# Fitting a nanobody to a response regulator receiver protein

How can a binder cover an exposed tryptophan and nearby hydrophobic side chains while also satisfying a strand's polar backbone and the lysines beside it? That is the problem posed by this site on a response regulator receiver protein from Chthoniobacter.

Target sequence: MNTNSEHGGRLKVLVVDDEPTILFTLKRILEHAGYEVHTAQSGREGWQTFQQGQWDLVTLDRSMPEMNGEEVAAEIRRVAPKTPIVLITGFTGAVVRTWLFDAILGKPFRPAELLDHLRLVLAKYAQPTQRQVA

Starting nanobody: QVQLQESGGGLEQPGGSLRLSCATSGVFSILDTLGWYRQAPGKQRELVATFDPRGDTDYADFVEGRFTISRDNAKNTVYLQMNGLRPEDTAVYYCHANVRPFGSSEDRDYWGQGTQVTVSS

Here is the predicted structure of the unmutated complex.
Amino acid sequence: MNTNSEHGGRLKVLVVDDEPTILFTLKRILEHAGYEVHTAQSGREGWQTFQQGQWDLVTLDRSMPEMNGEEVAAEIRRVAPKTPIVLITGFTGAVVRTWLFDAILGKPFRPAELLDHLRLVLAKYAQPTQRQVA
Amino acid sequence: QVQLQESGGGLEQPGGSLRLSCATSGVFSILDTLGWYRQAPGKQRELVATFDPRGDTDYADFVEGRFTISRDNAKNTVYLQMNGLRPEDTAVYYCHANVRPFGSSEDRDYWGQGTQVTVSS
């Protein structure tokens, strides 16, 4: 009995955070769980990297210089509205544009919390949703 | 925590249009659904339209293509554009969200105060 029955190609995750220690930690957790992980160290690099590939999910830090996580998310929604976005932030109580994100994860987090958030968000996108017939 | 505030209701003629707005505030761990419900006097509250973060929408059959749910990312606002209004659309319209709060293993429902839409006969 498999708790995770994924046997095909790995889901591709882009992780964007301007703190190298956070990037390293996120990459290691997600790779151990079987994701193909790519990182970007700024919002601008994250946006550029996003445009150059196909992604199953993106994680974003909120506070990044020049192009913050909300700005990156807004651009992604404009060009790829069906790509799941998870915000990872140390300031969950701050006012954020919540409609940009499928989930918000607070720092600090346990590896299980990160993995649960991604799994729940990805499960929503993997299930058939009713399409409007208008 | 999560707070929803509707506006934009009012009195309209048959065939007219209104745009309802729902301002949102607060944070959540996971967003499941967001949408509009309505309740006419003496009737049960019924779904009008739902919207998930990826842009998929579901509409009640009675909408018949007349209403459109949309969002404005810059304003944390979801809209219901209502065209072709009919007297039977008269109801209080409620913004609704189903989200998982931080620290919870369960989703919870949140409701706005409602905004009255009245279509003259």

Every structure and effect described here comes from computational prediction, not measurement. Residues are numbered sequentially along each chain, not by an antibody scheme, and belong to the binder unless marked as the target's. Each trial modifies the reference, the best design so far, which at first is the starting nanobody.

## CDR1 and the surface around target Trp99

Up, down or flat: predicted binding after Phe28→Leu and Leu31→Asn? Down, sharply. In the reference, Phe28 rests against target Thr98, while Leu31 packs against target Trp99 and hydrogen-bonds through its backbone to target Asp102 and Lys124. The variant has no reliable modelled position. Polar asparagine may be a poor partner for the tryptophan ring, though shrinking residue 28 could also contribute.

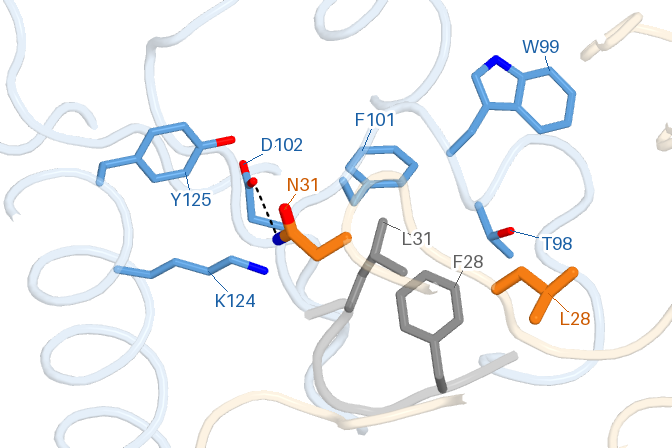
Leu31→Asn and Phe28→Leu, with old side chains in gray, new ones in orange, and target residues including Thr98, Trp99 and Asp102 in blue. These views use one predicted model apiece and draw its polar contacts as dashes; some don't hold up in repeat predictions, and the text doesn't count them.

Should I expect Leu31→Lys and Asp56→Thr to boost binding? No, expect a steep decline. Lysine brings positive charge to a hydrophobic contact near target Lys124, and threonine cannot form the salt bridge that Asp56, in CDR2, makes with target Lys82. Either could explain why no convincing complex emerges.

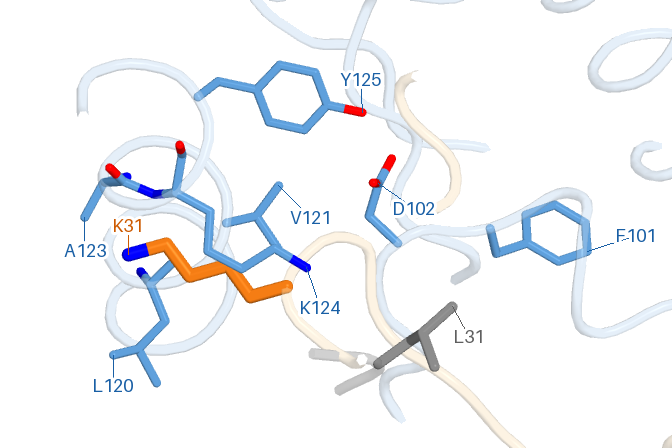
Leu31→Lys overlaid on the reference pose, near target Asp102, Val121 and Lys124.

Will Leu31→Arg and Leu34→Pro let the binder engage the target more strongly? No, far less strongly, by prediction. Both leucines normally touch target Trp99, and the variant cannot be placed with confidence. Arginine adds charge and length, while proline restricts the backbone and removes its hydrogen-bond donor, so both packing and shape may suffer.

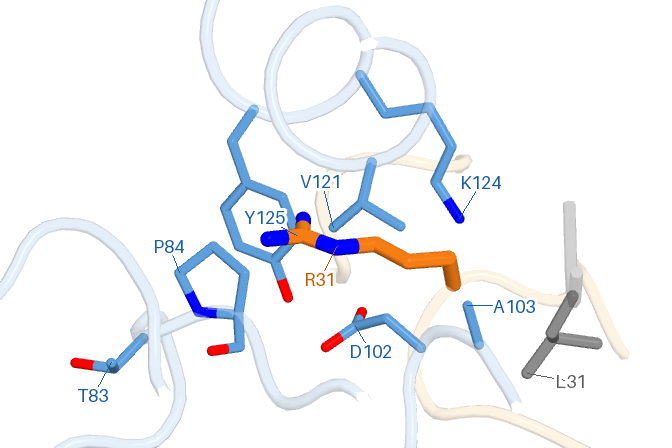
Leu31→Arg overlaid on the reference pose, near target Asp102, Ala103 and Lys124.

What's the predicted binding outcome of Gly26→Ser, Leu34→Phe and Asp58→Ser? A large reduction. Gly26 only grazes target Thr98, and Asp58 has no lasting contact. That makes crowding between the new phenylalanine and target Trp99 a plausible cause, but the variant's placement is too uncertain to confirm it.

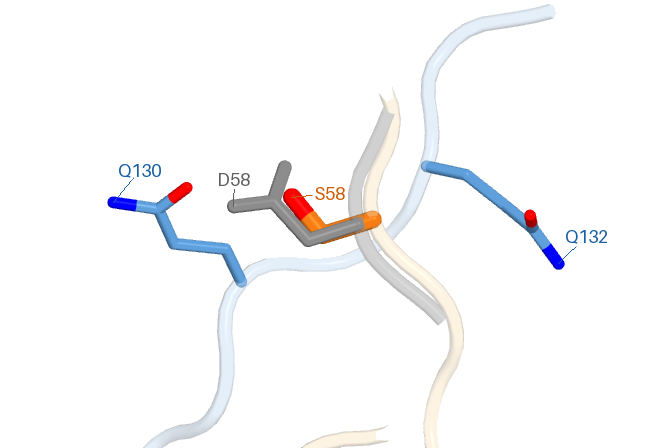
Asp58→Ser overlaid on the reference pose, with target Gln130 and Gln132.

Gain, loss or no change from Phe28→Gly and Ser29→Phe? Essentially no change in predicted binding, so the reference stays. Residue 29 loses its hydrogen bond to target His117 but keeps its backbone bond to target Ile104, which Gly28 now also bonds to. As the binder shifts, Val27 reaches target Ile104 and Ile30 reaches target Val121, while Thr24 trades target Trp99 for Thr98. The gains and losses appear to cancel.

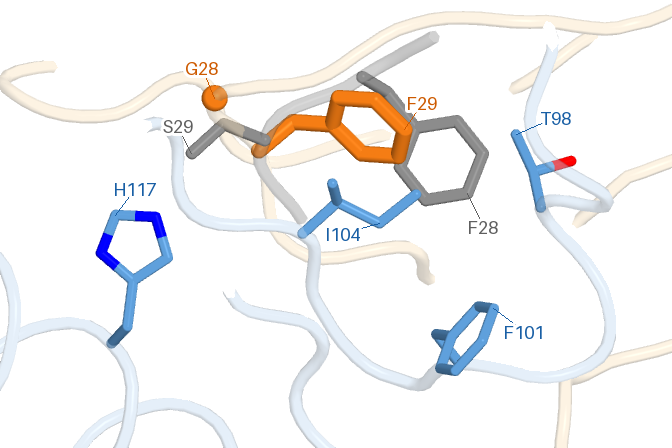
Ser29→Phe and Phe28→Gly beside target Thr98, Ile104 and His117.

Up, down or flat: predicted binding after Leu31→Tyr and Arg100→Met? Far down. Arg100, in CDR3, only brushes target Leu120, whereas Leu31 sits against target Trp99. Tyrosine's broad, rigid ring may not fit where leucine does, although there is no dependable pose to check and the arginine could matter indirectly.

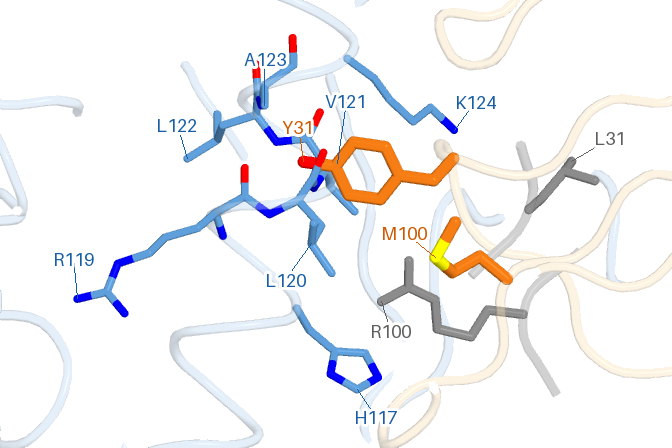
Leu31→Tyr and Arg100→Met overlaid on the reference pose, near target His117, Leu120 and Lys124.

Should I expect Phe28→Trp and Asp56→Tyr to boost binding? No, expect about the same, and neither is kept. Trp28 retains the contact with target Thr98 and extends to target Trp99. Tyr56 replaces the salt bridge to target Lys82 with a hydrogen bond and packing. Both positions seem to have room for a large ring, without net benefit from the pair.

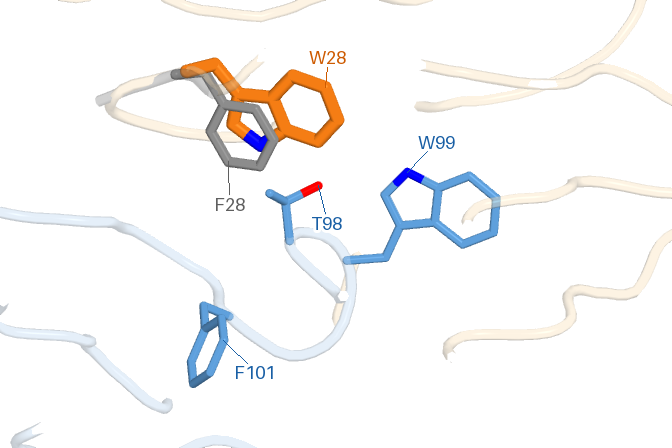
Phe28→Trp beside target Thr98, Trp99 and Phe101.

## CDR1 along the strand at target Ile104

Will Ser29→Ile, Ile30→Leu and Leu34→Ile let the binder engage the target more strongly? No, much less strongly in the model. Isoleucine lacks the hydroxyl of Ser29, a residue that hydrogen-bonds to target His117. The other changes move a side-chain branch at Ile30, which lies against target His117 and Leu120, and at Leu34, beside target Trp99. No clear binding mode remains, suggesting that hydrophobicity alone is not enough here.

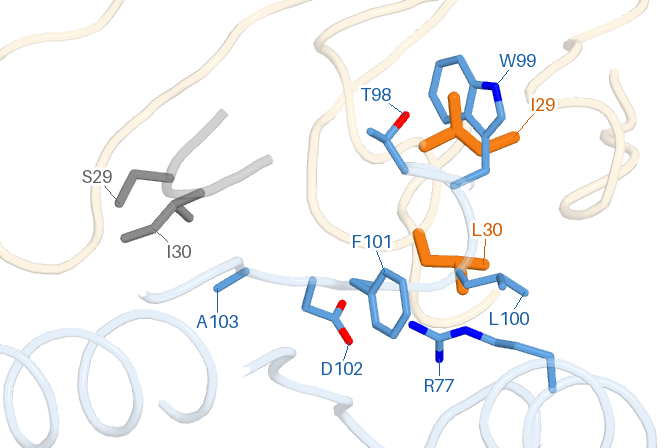
Ile30→Leu and Ser29→Ile overlaid on the reference pose, with target Trp99, Phe101 and Asp102.

What's the predicted binding outcome of Val27→Gly and Ser29→Gly? An improvement, and this variant becomes the reference. Residue 27 gives up target Thr92, and residue 29 releases target His117 while keeping its backbone bond to target Ile104. The binder shifts, bringing Phe28 and Leu31 against that isoleucine, though Thr24 and Asn76 stop packing against target Trp99. Glycine's small size and backbone freedom may let the loop settle better along the strand.

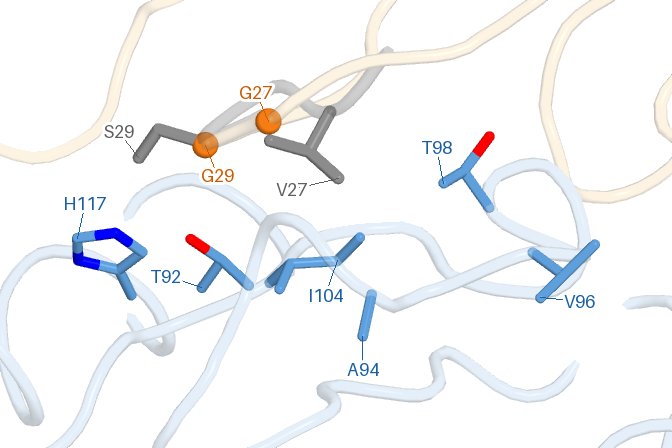
Ser29→Gly and Val27→Gly beside target Thr92, Ile104 and His117.

## The lysine rim and the flanks of target Trp99

Gain, loss or no change from Asp32→Glu and Arg54→Gln? A large predicted loss. In the new reference, Asp32 forms a salt bridge with target Lys124, and Arg54 packs against target Lys82 and Tyr125 despite sharing the lysine's charge. Glutamine removes that repulsion, yet the variant finds no reliable position. Lost packing, or glutamate's extra length, may outweigh any relief.

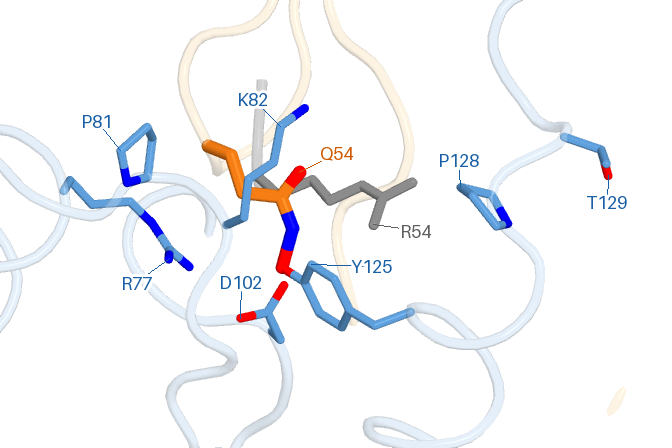
Arg54→Gln beside target Pro81, Lys82 and Tyr125.

Up, down or flat: predicted binding after Leu31→Tyr and Phe102→Asn? Down by a wide margin. Leu31 now nestles among target Thr98, Trp99, Asp102 and Ile104, while Phe102 covers target Leu105, Glu113 and His117. Tyrosine may crowd the first site and asparagine leave the second uncovered, but the modelled complex is too doubtful to tell.

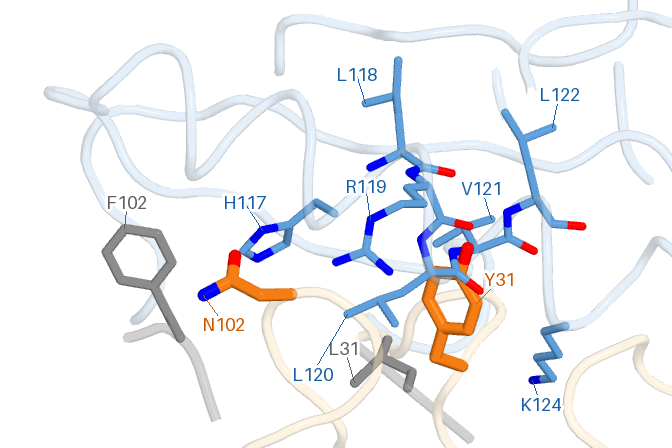
Leu31→Tyr and Phe102→Asn overlaid on the reference pose, near target His117, Leu120 and Lys124.

Should I expect Leu34→Val and Thr50→Leu to boost binding? No, expect a large decline. Valine may be too short to meet target Trp99 as Leu34 does. Thr50 makes no consistent target contact, so any effect there is probably through the nanobody's own shape. No trustworthy pose is available to separate these ideas.

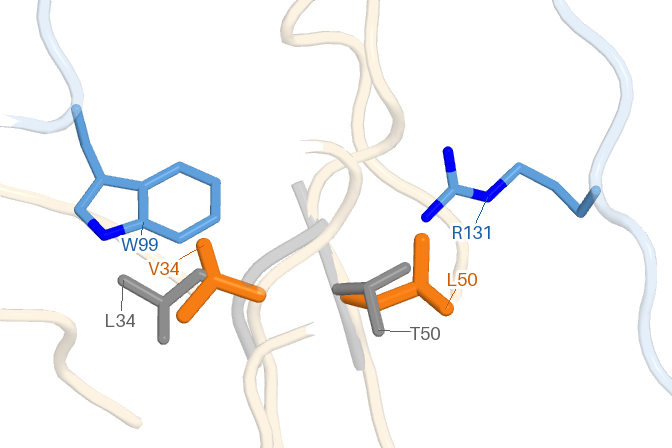
Leu34→Val and Thr50→Leu overlaid on the reference pose, with target Trp99 and Arg131.

Will Leu34→Ile, Phe51→Tyr and Arg54→Tyr let the binder engage the target more strongly? No, it is predicted to engage far less strongly. Isoleucine reshapes the side chain facing target Trp99, and Tyr54 puts a stiff ring where flexible arginine lies along target Lys82 and Tyr125. Phe51 has no steady partner in the reference. With the variant's placement unresolved, none of these changes can be singled out.

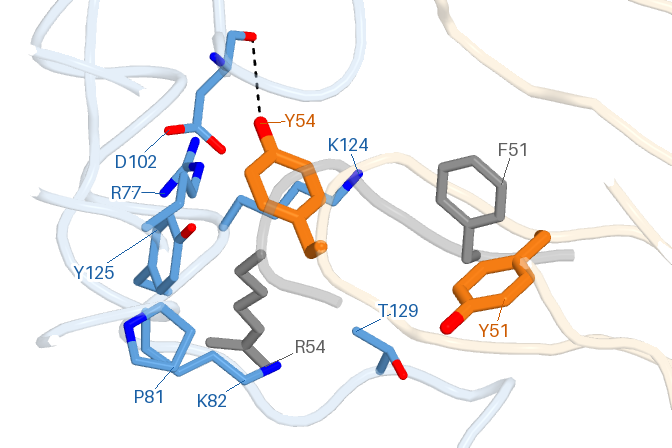
Arg54→Tyr and Phe51→Tyr with target Arg77, Lys82 and Tyr125.

What's the predicted binding outcome of Gly29→Ser, Leu34→Met and Val99→Gly? A large reduction. Ser29 keeps the backbone bond to target Ile104, and Met34 still touches target Trp99, but Gly99 loses valine's contact with that tryptophan. The binder moves, and framework residues Arg71, Asn73 and Asn76 pack against it instead. Meanwhile Phe28 leaves target Ile104, and Leu31 loses its packing and backbone bond with target Asp102. Extra framework contact apparently cannot make up for a looser fit of CDR1.

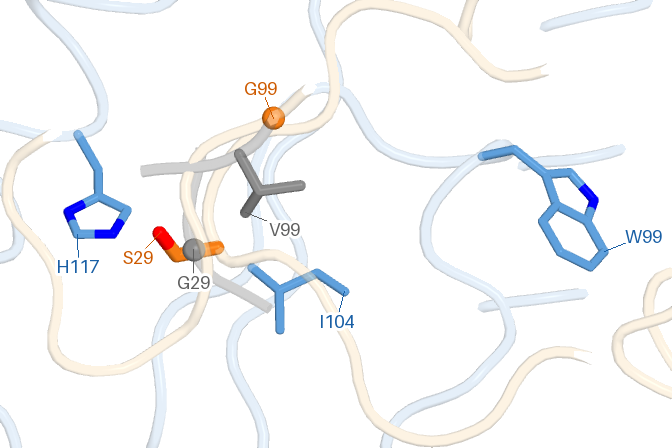
Gly29→Ser and Val99→Gly beside target Trp99, Ile104 and His117.

## CDR3, CDR1 and the helix at target His117

Gain, loss or no change from Arg54→Lys and Phe102→Trp? A heavy predicted loss, with no well-defined complex. Lysine keeps the positive charge near target Lys82 but lacks arginine's flat end, which may suit target Tyr125. Tryptophan could also be too bulky for the place Phe102 occupies among target Leu105, Glu113 and His117.

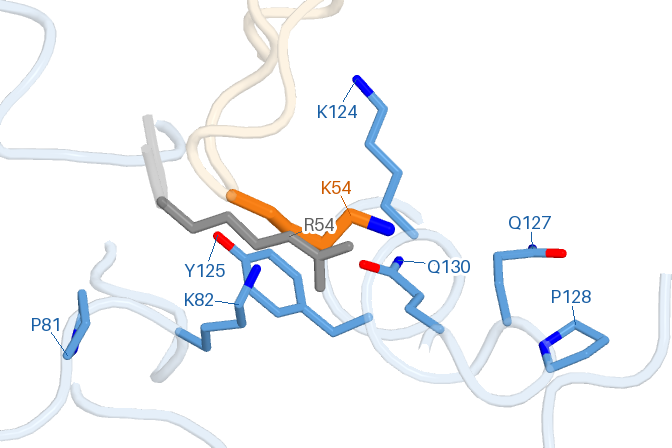
Arg54→Lys beside target Pro81, Lys82 and Tyr125.

Up, down or flat: predicted binding after Gly27→Val, Phe102→Leu and Gly103→Tyr? Up, and all three pass into the reference. The restored Val27 meets target Thr98. Leu102 keeps target Leu105, while Tyr103 takes over the packing against target Glu113. These contacts may outweigh the loss of Leu31's packing on target Ile104 and Asp32's backbone bond to target Lys124. Glycine at position 27 is evidently dispensable in this setting.

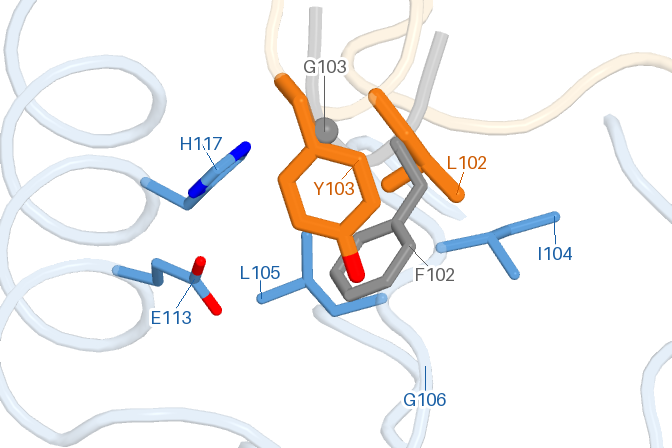
Phe102→Leu and Gly103→Tyr beside target Leu105, Glu113 and His117.

Should I expect Leu31→Ile and Pro101→Glu to boost binding? Yes, a boost is predicted, and both are kept. Ile31 preserves the packing against target Trp99 and the backbone bonds to target Asp102 and Lys124, while exchanging target Thr98 and Ala103 for Ile104. Residue 101 has no lasting contact before or after, but its neighbor Leu102 moves from target Leu105 to Asp116, so removing proline may relax CDR3. Thr24 also packs against target Trp99 again, and Arg54 reaches target Pro81. Either change could be responsible.

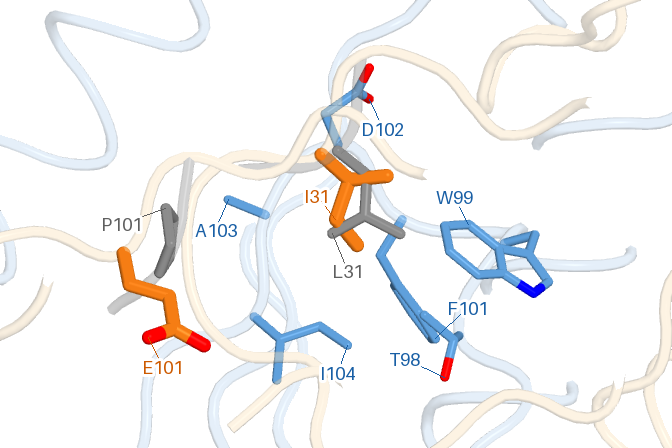
Leu31→Ile and Pro101→Glu with target Trp99, Asp102 and Ile104.

## The interface as a whole

This last variant is the best overall, with predicted binding far better than at the start. It carries Ser29→Gly, Leu31→Ile, Pro101→Glu, Phe102→Leu and Gly103→Tyr.

Final nanobody: QVQLQESGGGLEQPGGSLRLSCATSGVFGIIDTLGWYRQAPGKQRELVATFDPRGDTDYADFVEGRFTISRDNAKNTVYLQMNGLRPEDTAVYYCHANVRELYSSEDRDYWGQGTQVTVSS

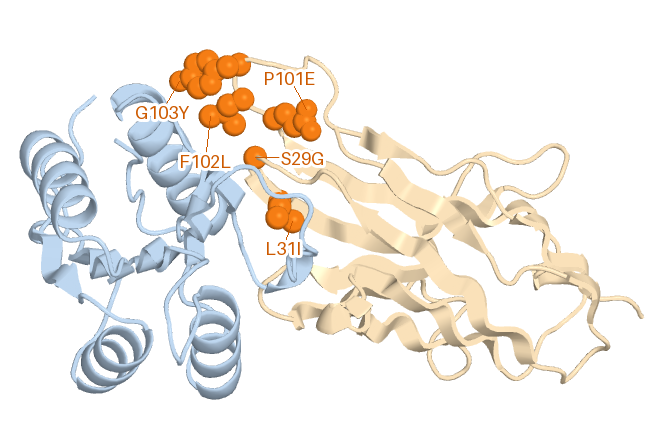
The final complex, with the target in pale blue, the binder in pale orange, and side chains that differ from the start as orange spheres.

Because every trial combines changes, the preferences at single positions are inferences. The predictions favor a hydrophobic cradle for target Trp99, built from Val27, Ile31, Leu34 and Phe51, with hydrogen bonds from framework Thr24 and Arg71. They also favor CDR1 backbone pairing with target Asp102 and Ile104 through residues 31 and 29. Glycine suits position 29, although phenylalanine is tolerated there alongside Gly28.

Along the target helix, the favored design places aliphatic Ile30 and Leu102 against target His117 and Leu120. Tyr103 packs against target Glu113 and hydrogen-bonds to target Asp116. At the rim, Asp32 pairs with target Lys124 and Arg54 lies against target Tyr125.

The predictions argue against polar, charged or aromatic replacements at position 31, where leucine or isoleucine fits. They also argue for leaving Leu34 and Arg54 alone, since every variant that replaces either, even conservatively, is predicted to bind far less well.